# Designing a nanobody against Arabidopsis cyclin-dependent kinases regulatory subunit 1

Here is the target, cyclin-dependent kinases regulatory subunit 1 from Arabidopsis thaliana: MGQIQYSEKYFDDTFEYRHVVLPPEVAKLLPKNRLLSENEWRAIGVQQSRGWVHYAVHRPEPHIMLFRRPLNYQQQQENQAQNMLVK

And here is the nanobody we started from: EVQLVESGGGVVQPGRSLRLSCAASGFTFSSYGMHWVRQAPGKGLEWIGNIWADGDTDYNPSLKSLVTISRDDSTNTLYLQMNSLRAEDTAIYYCARLGQGSNELDYWGKGTLVTVSS

Co-folded model of the target and the binder:
């Protein structure tokens, strides 16, 4: 019943960051103490933009997934999305 | 049942703008990425762009300056704004939902016809 929540982005000199809050029914699908690949977190229903890397496990609240990607990643996404449709 | 219903098509003069809508029902719209795809008469499918569940957009580079995709999760509606329309933009315009766990579009609307003609 709950929705996946996407935080606003935050930044350092190298990366942009975001966290994603999973509802309980999706959070049950998370493996313990393990980073998920893009295919894996998309498989549980996270449909955020491309280039995000699950870079750390948030131990106090494991239903919150921590993501980052390079600051200028957005410039390259359009070619990848076009290839996705063709496939 | 998942339903996607496009609207807003019709006959429009070259150089004008047009906004298409896609009304979604039968699923949690805010959890899904959405795409616009078009098919000109006698041609294959051409991807226009997408909007992810997080609100970020990607566009076909050849159309990027002419189109804008947006969504309103409170009304379960996807939009396509098209500007400076040309005869080659005549096509059936479809909205489609991104399937979970894949890069494939799993549900499609019936399409809305846009004819650009003087």
């Amino acid at each position: 019943m709950g929705q996946i929540q996407y935080s606003e982005k935050y930044f350092d000199d190298t990366f942009e960051y975001r966290h994603v809050v999973l509802p309980p029914e999706v959070a049950k699908l998370l493996p313990k103490n393990r980073l998920l690949s893009e295919n894996e977190w998309r498989a549980i229903g996270v449909q955020q933009s491309r280039g995000w890397v699950h870079y750390a496990v948030h131990r106090p609240e494991p239903h919150i997934m921590l993501f980052r990607r390079p600051l200028n990643y957005q410039q390259q996404q359009e070619n990848q999305a076009q290839n996705m449709l063709v496939k | 049942e998942v339903q996607l219903v496009e609207s807003g098509g019709g006959v429009v003069q070259p150089g004008r703008s047009l906004r298409l809508s896609c009304a979604a029902s039968g699923f949690t719209f805010s959890s899904y990425g959405m795409h616009w795809v078009r098919q000109a008469p006698g041609k294959g499918l051409e991807w226009i762009g997408n909007i992810w569940a997080d609100g970020d957009t990607d566009y076909n580079p050849s159309l990027k300056s002419l189109v804008t995709i947006s969504r309103d999760d409170s009304t379960n509606t996807l939009y396509l704004q098209m500007n400076s329309l040309r005869a080659e933009d005549t096509a059936i315009y479809y909205c489609a939902r991104l399937g979970q766990g894949s890069n494939e579009l799993d549900y499609w609307g019936k399409g809305t016809l846009v004819t650009v003609s003087s």

The site centred on a target loop, Q47 to R50. The binder's CDR2 lay along it and reached the target's Y6 and R18, while CDR1 and CDR3 made backbone hydrogen bonds to Q47. CDR1 also met the target's N-terminus, and the framework rested against its C-terminal helix.

Every structure you will meet was computed, and every effect on binding came from a calculation rather than an experiment. Numbering runs sequentially along each chain, following no antibody scheme. Each variant was built on the best design so far, which I will call the incumbent.

## D54H

Let us begin in CDR2 with D54H. The aspartate formed a salt bridge with the target's R18, hydrogen-bonded to S49, and lay against Y6 and Q48. With histidine, the modelled interaction got far weaker. No reliable pose emerged, so I can only infer that losing the charge or adding a ring disrupted this polar network.

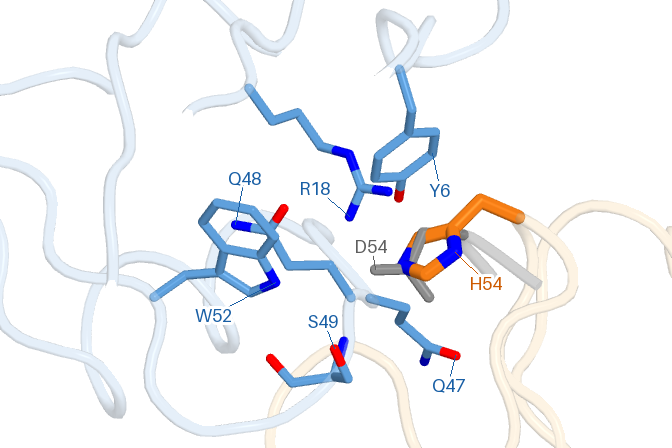
D54H near target Y6, R18 and S49, with the old side chain gray, the new one orange and target residues blue. Each close-up shows one of several predicted models, with close polar atoms joined by dashes; a bond that most other predictions lack is treated as absent in the text.

## Q100I

Q100I replaced a CDR3 glutamine that rested on the target's G45. This variant was more likely to bind, by the model, and became the incumbent. Isoleucine kept G45 and added the target's M1, while binder T28 and S31 gained hydrogen bonds to the backbone of M1 and I4, respectively. A nonpolar neighbour may have helped settle the target's N-terminus against CDR1.

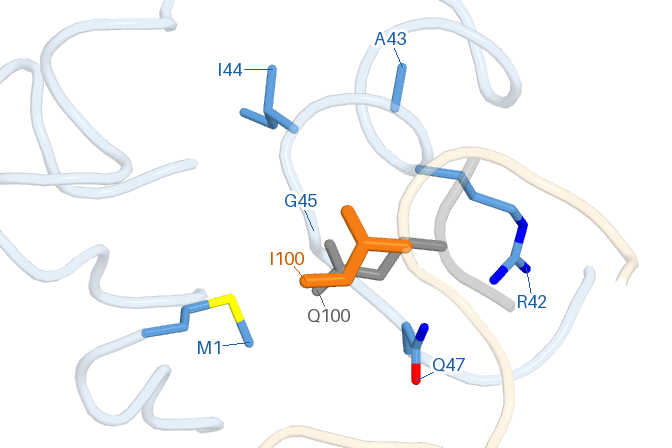
Q100I with target M1, G45 and Q47.

## I100F

I100F exchanged that isoleucine, in contact with target M1 and G45, for an aromatic ring. The modelled interaction got weaker, so isoleucine stayed. Phenylalanine touched G45 and Q47 but not M1, and the hydrogen bonds from binder T28 and S31 disappeared. Shape apparently mattered here as well as hydrophobicity.

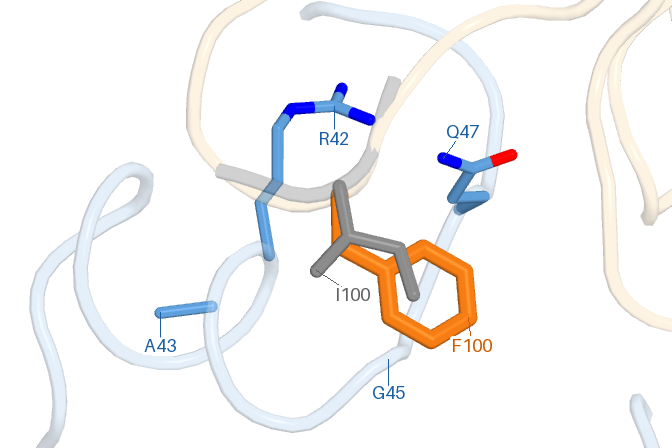
I100F near target G45 and Q47, with the old binder laid onto the new pose.

## G101M

Next door, G101M put a long side chain on a glycine that only grazed the target's R42 and A43. By the model, this variant was less likely to bind. Methionine did reach A43, but binder T28 and S31 again lost their hydrogen bonds to the N-terminus, which probably outweighed the local gain.

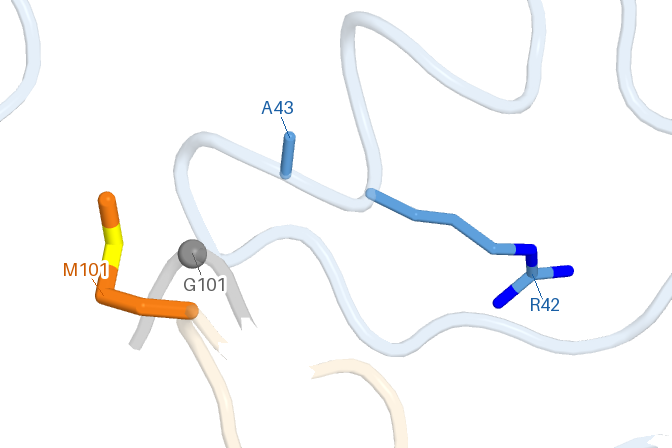
G101M beside target R42 and A43.

## N103Y

N103Y changed a CDR3 asparagine that had no consistent partner on the target. The modelled interaction was about as strong as before, and the incumbent stood. Yet tyrosine hydrogen-bonded to target E38 and R42 and leaned on the arginine. The contacts do not explain why that brought no benefit.

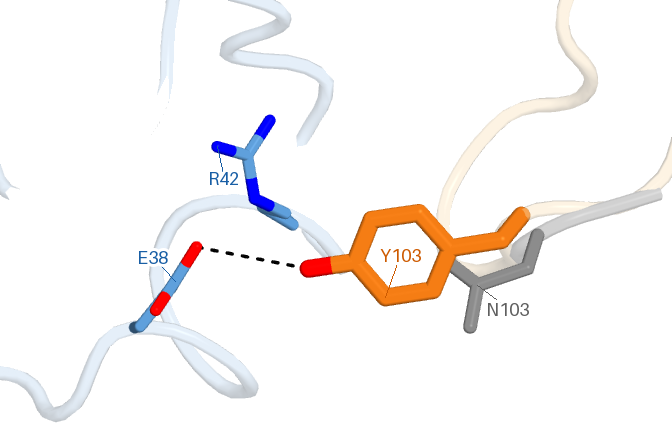
N103Y with target E38 and R42.

## W52H

Back in CDR2, W52H shrank a binder tryptophan that spanned the target's R42, Q48, S49 and R50. Binding became far less likely, by the model, and the complex could not be placed with confidence. Perhaps the smaller, more polar ring offered too little surface to support the loop.

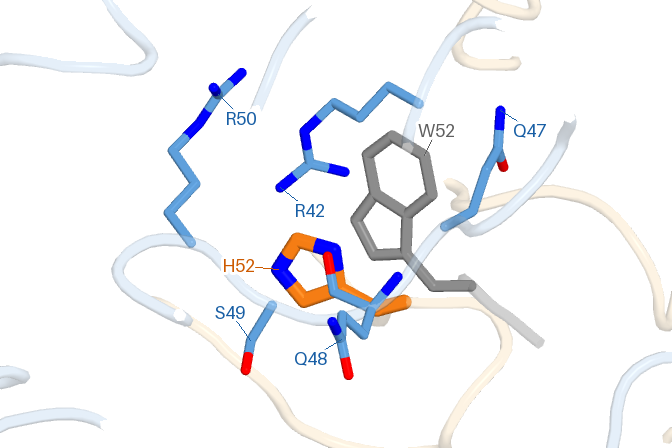
Binder W52H with target R42 and Q47 to R50.

## D58Q

D58Q neutralised a CDR2 aspartate that had touched target A81 at the start but, in the incumbent, formed a salt bridge with R50. The modelled interaction hardly changed, and the substitution was not kept. Glutamine found no lasting contact, while binder N103 picked up a hydrogen bond to R50. That salt bridge therefore seemed replaceable.

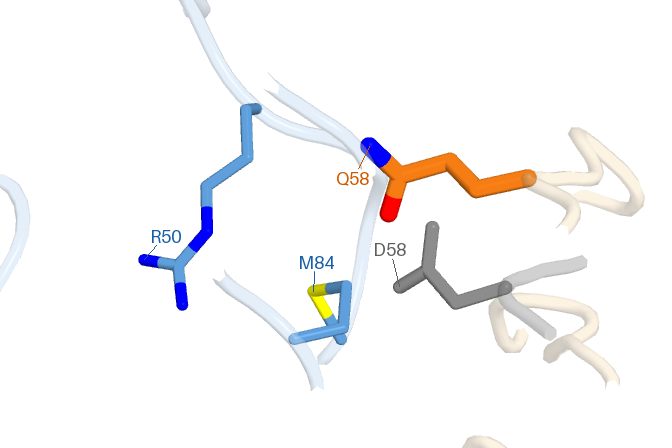
D58Q near target R50 and M84.

## L98S

In CDR3, L98S replaced a leucine that held target Q47 through both a backbone hydrogen bond and packing. The result was a weaker modelled interaction. Serine preserved the hydrogen bond but lost the packing, which suggests that even a polar target residue benefited from a nonpolar surface to lie against.

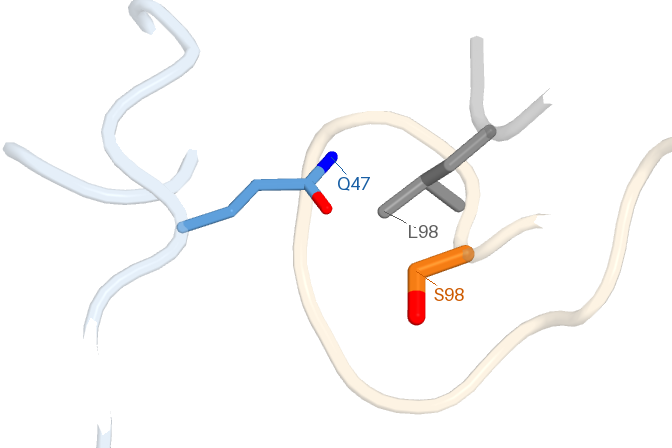
L98S beside target Q47.

## G33V/D58K

G33V/D58K altered a CDR1 glycine whose backbone bonded to target Q47, together with the aspartate paired with target R50. This variant was far less likely to bind, by the model. Valine merely brushed Q47, lysine lay against A81, and the hydrogen bonds from binder T28 and S31 were lost. Crowding at Q47 or repulsion near R50 could be responsible; we cannot separate them.

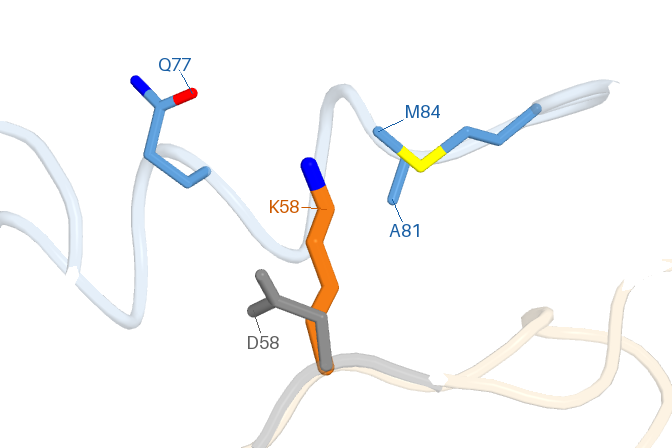
D58K near target Q77, A81 and M84, with the old binder laid onto the new pose.

## D58S/S102G

D58S/S102G replaced the same partner of target R50, along with a CDR3 serine that made no stable contact. The modelled interaction got stronger, and both substitutions entered the incumbent.

The new S58 and G102 only skimmed target Q76 and M84, respectively. Elsewhere, binder S31 gained a hydrogen bond to the backbone of G2, and framework L45 engaged Q82 and L85, although binder S30 lost its hydrogen bond to Q3. Smaller residues may have let the whole binder sit differently, but neither substitution can take the credit alone.

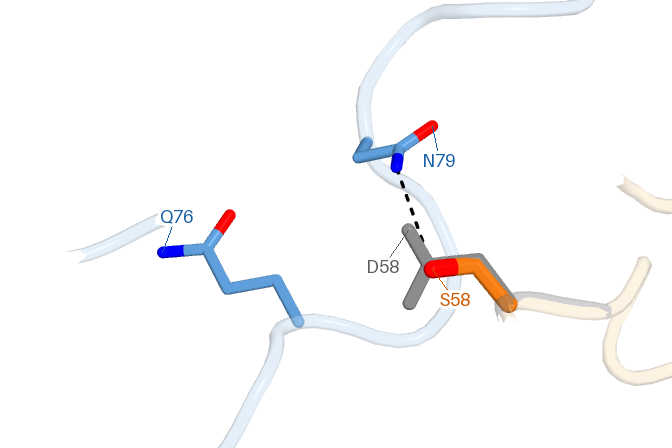
D58S near target Q76 and N79, with the old binder laid onto the new pose.

## S31N

S31N enlarged the CDR1 serine that now hydrogen-bonded to the backbone of target G2 and I4. By the model, binding became more likely, giving us a new incumbent. Asparagine retained those bonds and also nestled against Q3 and I4, amid some reshuffling of other contacts. Its amide plausibly supplied extra surface while still satisfying the exposed backbone.

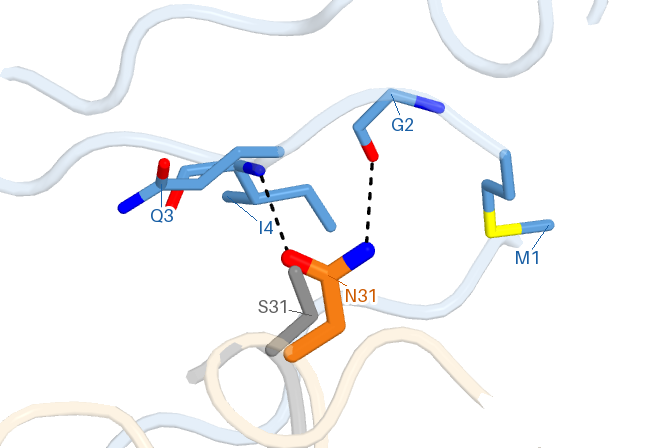
S31N alongside target M1 to I4.

## S30I

S30I placed a hydrophobic side chain where a CDR1 serine touched target Q3. The variant was about equally likely to bind, by the model, and serine stayed. Isoleucine touched the same glutamine and nothing new, so the added bulk seemed to have little to do.

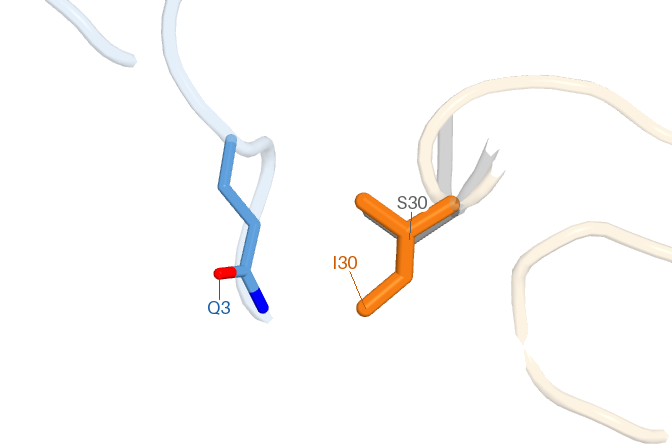
S30I beside target Q3.

## T28I/G33L

Still in CDR1, T28I/G33L changed the threonine bonded to the backbone of target M1 and the glycine bonded to Q47. The modelled interaction weakened. Isoleucine traded the M1 hydrogen bond for contact with G2 and Q3, while leucine kept the Q47 bond and added packing. Binder W52 and G101 lost their hold on target R42, despite gains elsewhere. Either the missing hydroxyl or the added bulk could have been the cause.

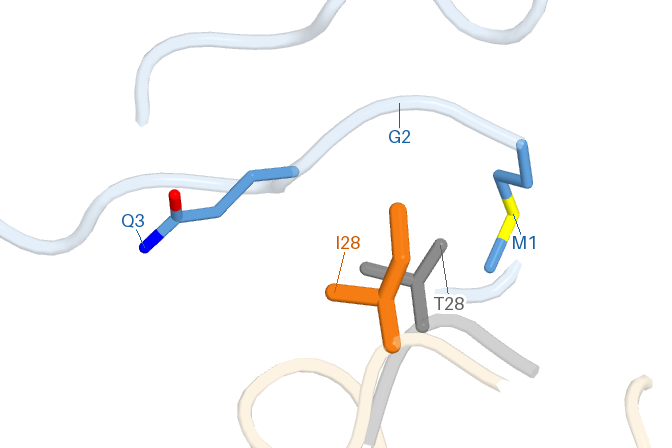
T28I with target M1, G2 and Q3.

## W52Y

W52Y returned to the binder tryptophan lying across target R42, Q48, S49 and R50. The modelled interaction held roughly steady, and tryptophan was retained. Tyrosine covered only Q48 and S49. Recall the histidine variant: together they suggest that a large aromatic ring over those residues mattered more than reaching the arginines.

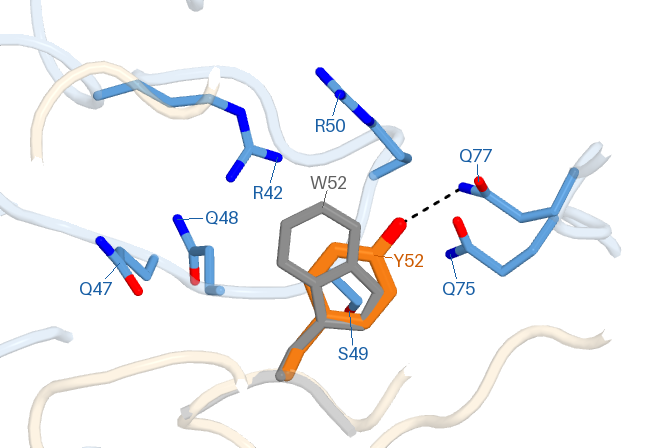
Binder W52Y with target R42, Q48, S49 and R50.

## W52L/A53I

W52L/A53I replaced that tryptophan and the adjacent alanine, which touched target Y6 and Q47 and bonded backbone to backbone with Q47. By the model, this variant was far less likely to bind. Leucine reached only S49. Isoleucine touched Y6, Q47 and Q48 but lost the backbone bond, and binder D54 lost packing against Y6 and S49. Together, the substitutions probably spoiled the close fit of CDR2.

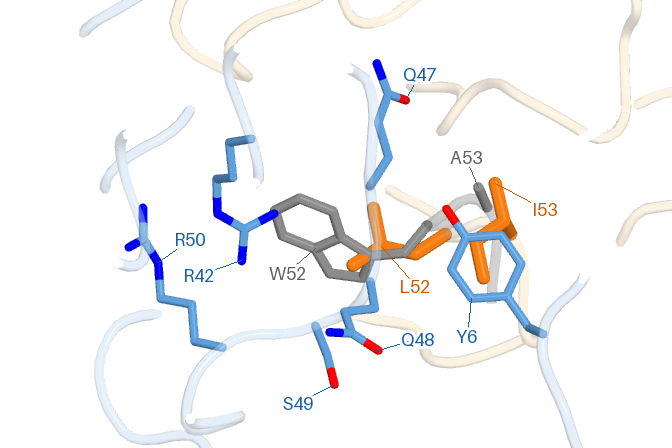
W52L/A53I with target Y6, R42 and Q47 to R50.

## G33T

G33T added a small polar branch to the CDR1 glycine whose backbone bonded to target Q47. The modelled interaction was essentially unchanged, so glycine remained. Threonine kept that bond, added another to the Q47 backbone and packed there, while binder W47 lost contact with E78 and binder W52 with R42. Gains and losses may have cancelled.

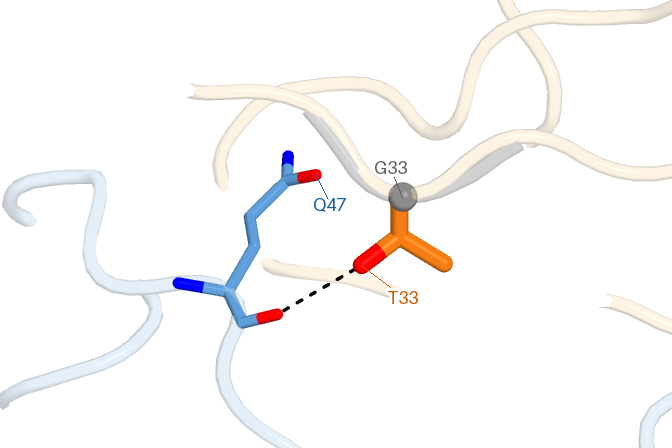
G33T beside target Q47.

## D54K/G101D

D54K/G101D reversed the CDR2 charge facing target R18 and replaced a CDR3 glycine that by now bonded backbone to backbone with target R42. The modelled interaction became far weaker, leaving no dependable pose to inspect. Repulsion between lysine and R18 is a reasonable guess, though G101D may have contributed.

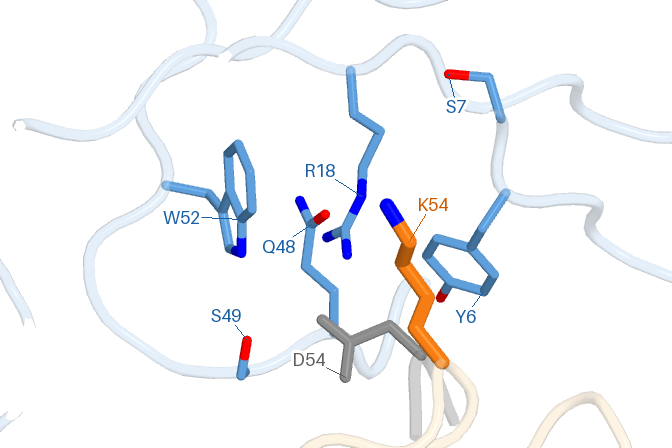
D54K near target Y6, R18 and S49, with the variant laid onto the earlier design's pose.

## D54N

D54N removed the charge but kept roughly the shape of the aspartate that paired with target R18 and hydrogen-bonded to S49. Binding was far less likely, by the model. Asparagine retained only the contact with Y6, and binder D56 switched its salt bridge from target R69 to R18. With size nearly constant, the carboxylate itself appeared to be what this position needed.

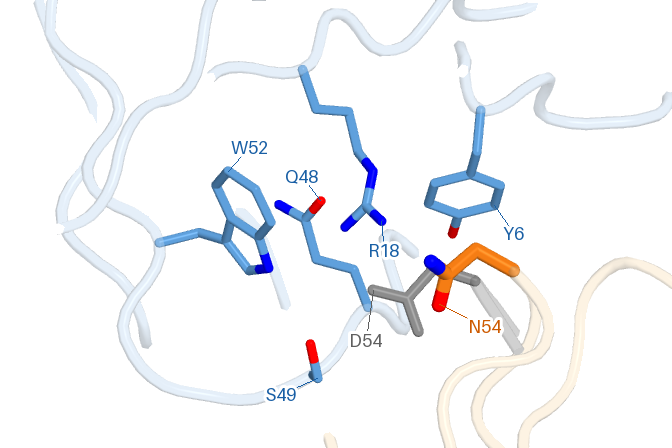
D54N with target Y6, R18, Q48 and S49.

## Q100I, D58S/S102G and S31N together

The best design carried S31N/D58S/Q100I/S102G. Its predicted interface was confident, and it was far more likely to bind than the starting nanobody, by the model.

Here is its sequence: EVQLVESGGGVVQPGRSLRLSCAASGFTFSNYGMHWVRQAPGKGLEWIGNIWADGDTSYNPSLKSLVTISRDDSTNTLYLQMNSLRAEDTAIYYCARLGIGGNELDYWGKGTLVTVSS

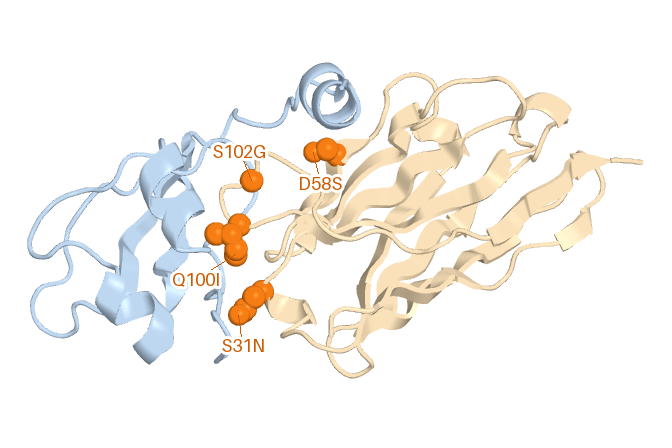
The whole final complex, with the target pale blue, the binder pale orange and the side chains that differ from the start as orange spheres.

So what did this target want from a binder? Above all, the predictions favored aspartate at binder position 54, facing target R18 and S49, and a large aromatic residue, tryptophan or tyrosine, at 52. Around target Q47, they favored leucine over serine at 98, with the backbone hydrogen bonds from binder 33 and 53 intact.

At the target's N-terminus, they favored asparagine at binder 31, with T28 also bonding to the exposed backbone, and isoleucine nearby at 100. Small residues at 58 and 102 helped as a pair, accompanied by more framework contact with the C-terminal helix. Positions 30 and 103 accepted the larger residues tried, without benefit.

The predictions argued against losing the charge at 54, and against histidine at 52, phenylalanine at 100 and methionine at 101. Larger hydrophobic residues at 33 or 53, isoleucine at 28, leucine at 52 and lysine at 58 were also suspect, though seen only in pairs. What the model favored was added contact that left the grip on the central loop and the N-terminal backbone in place.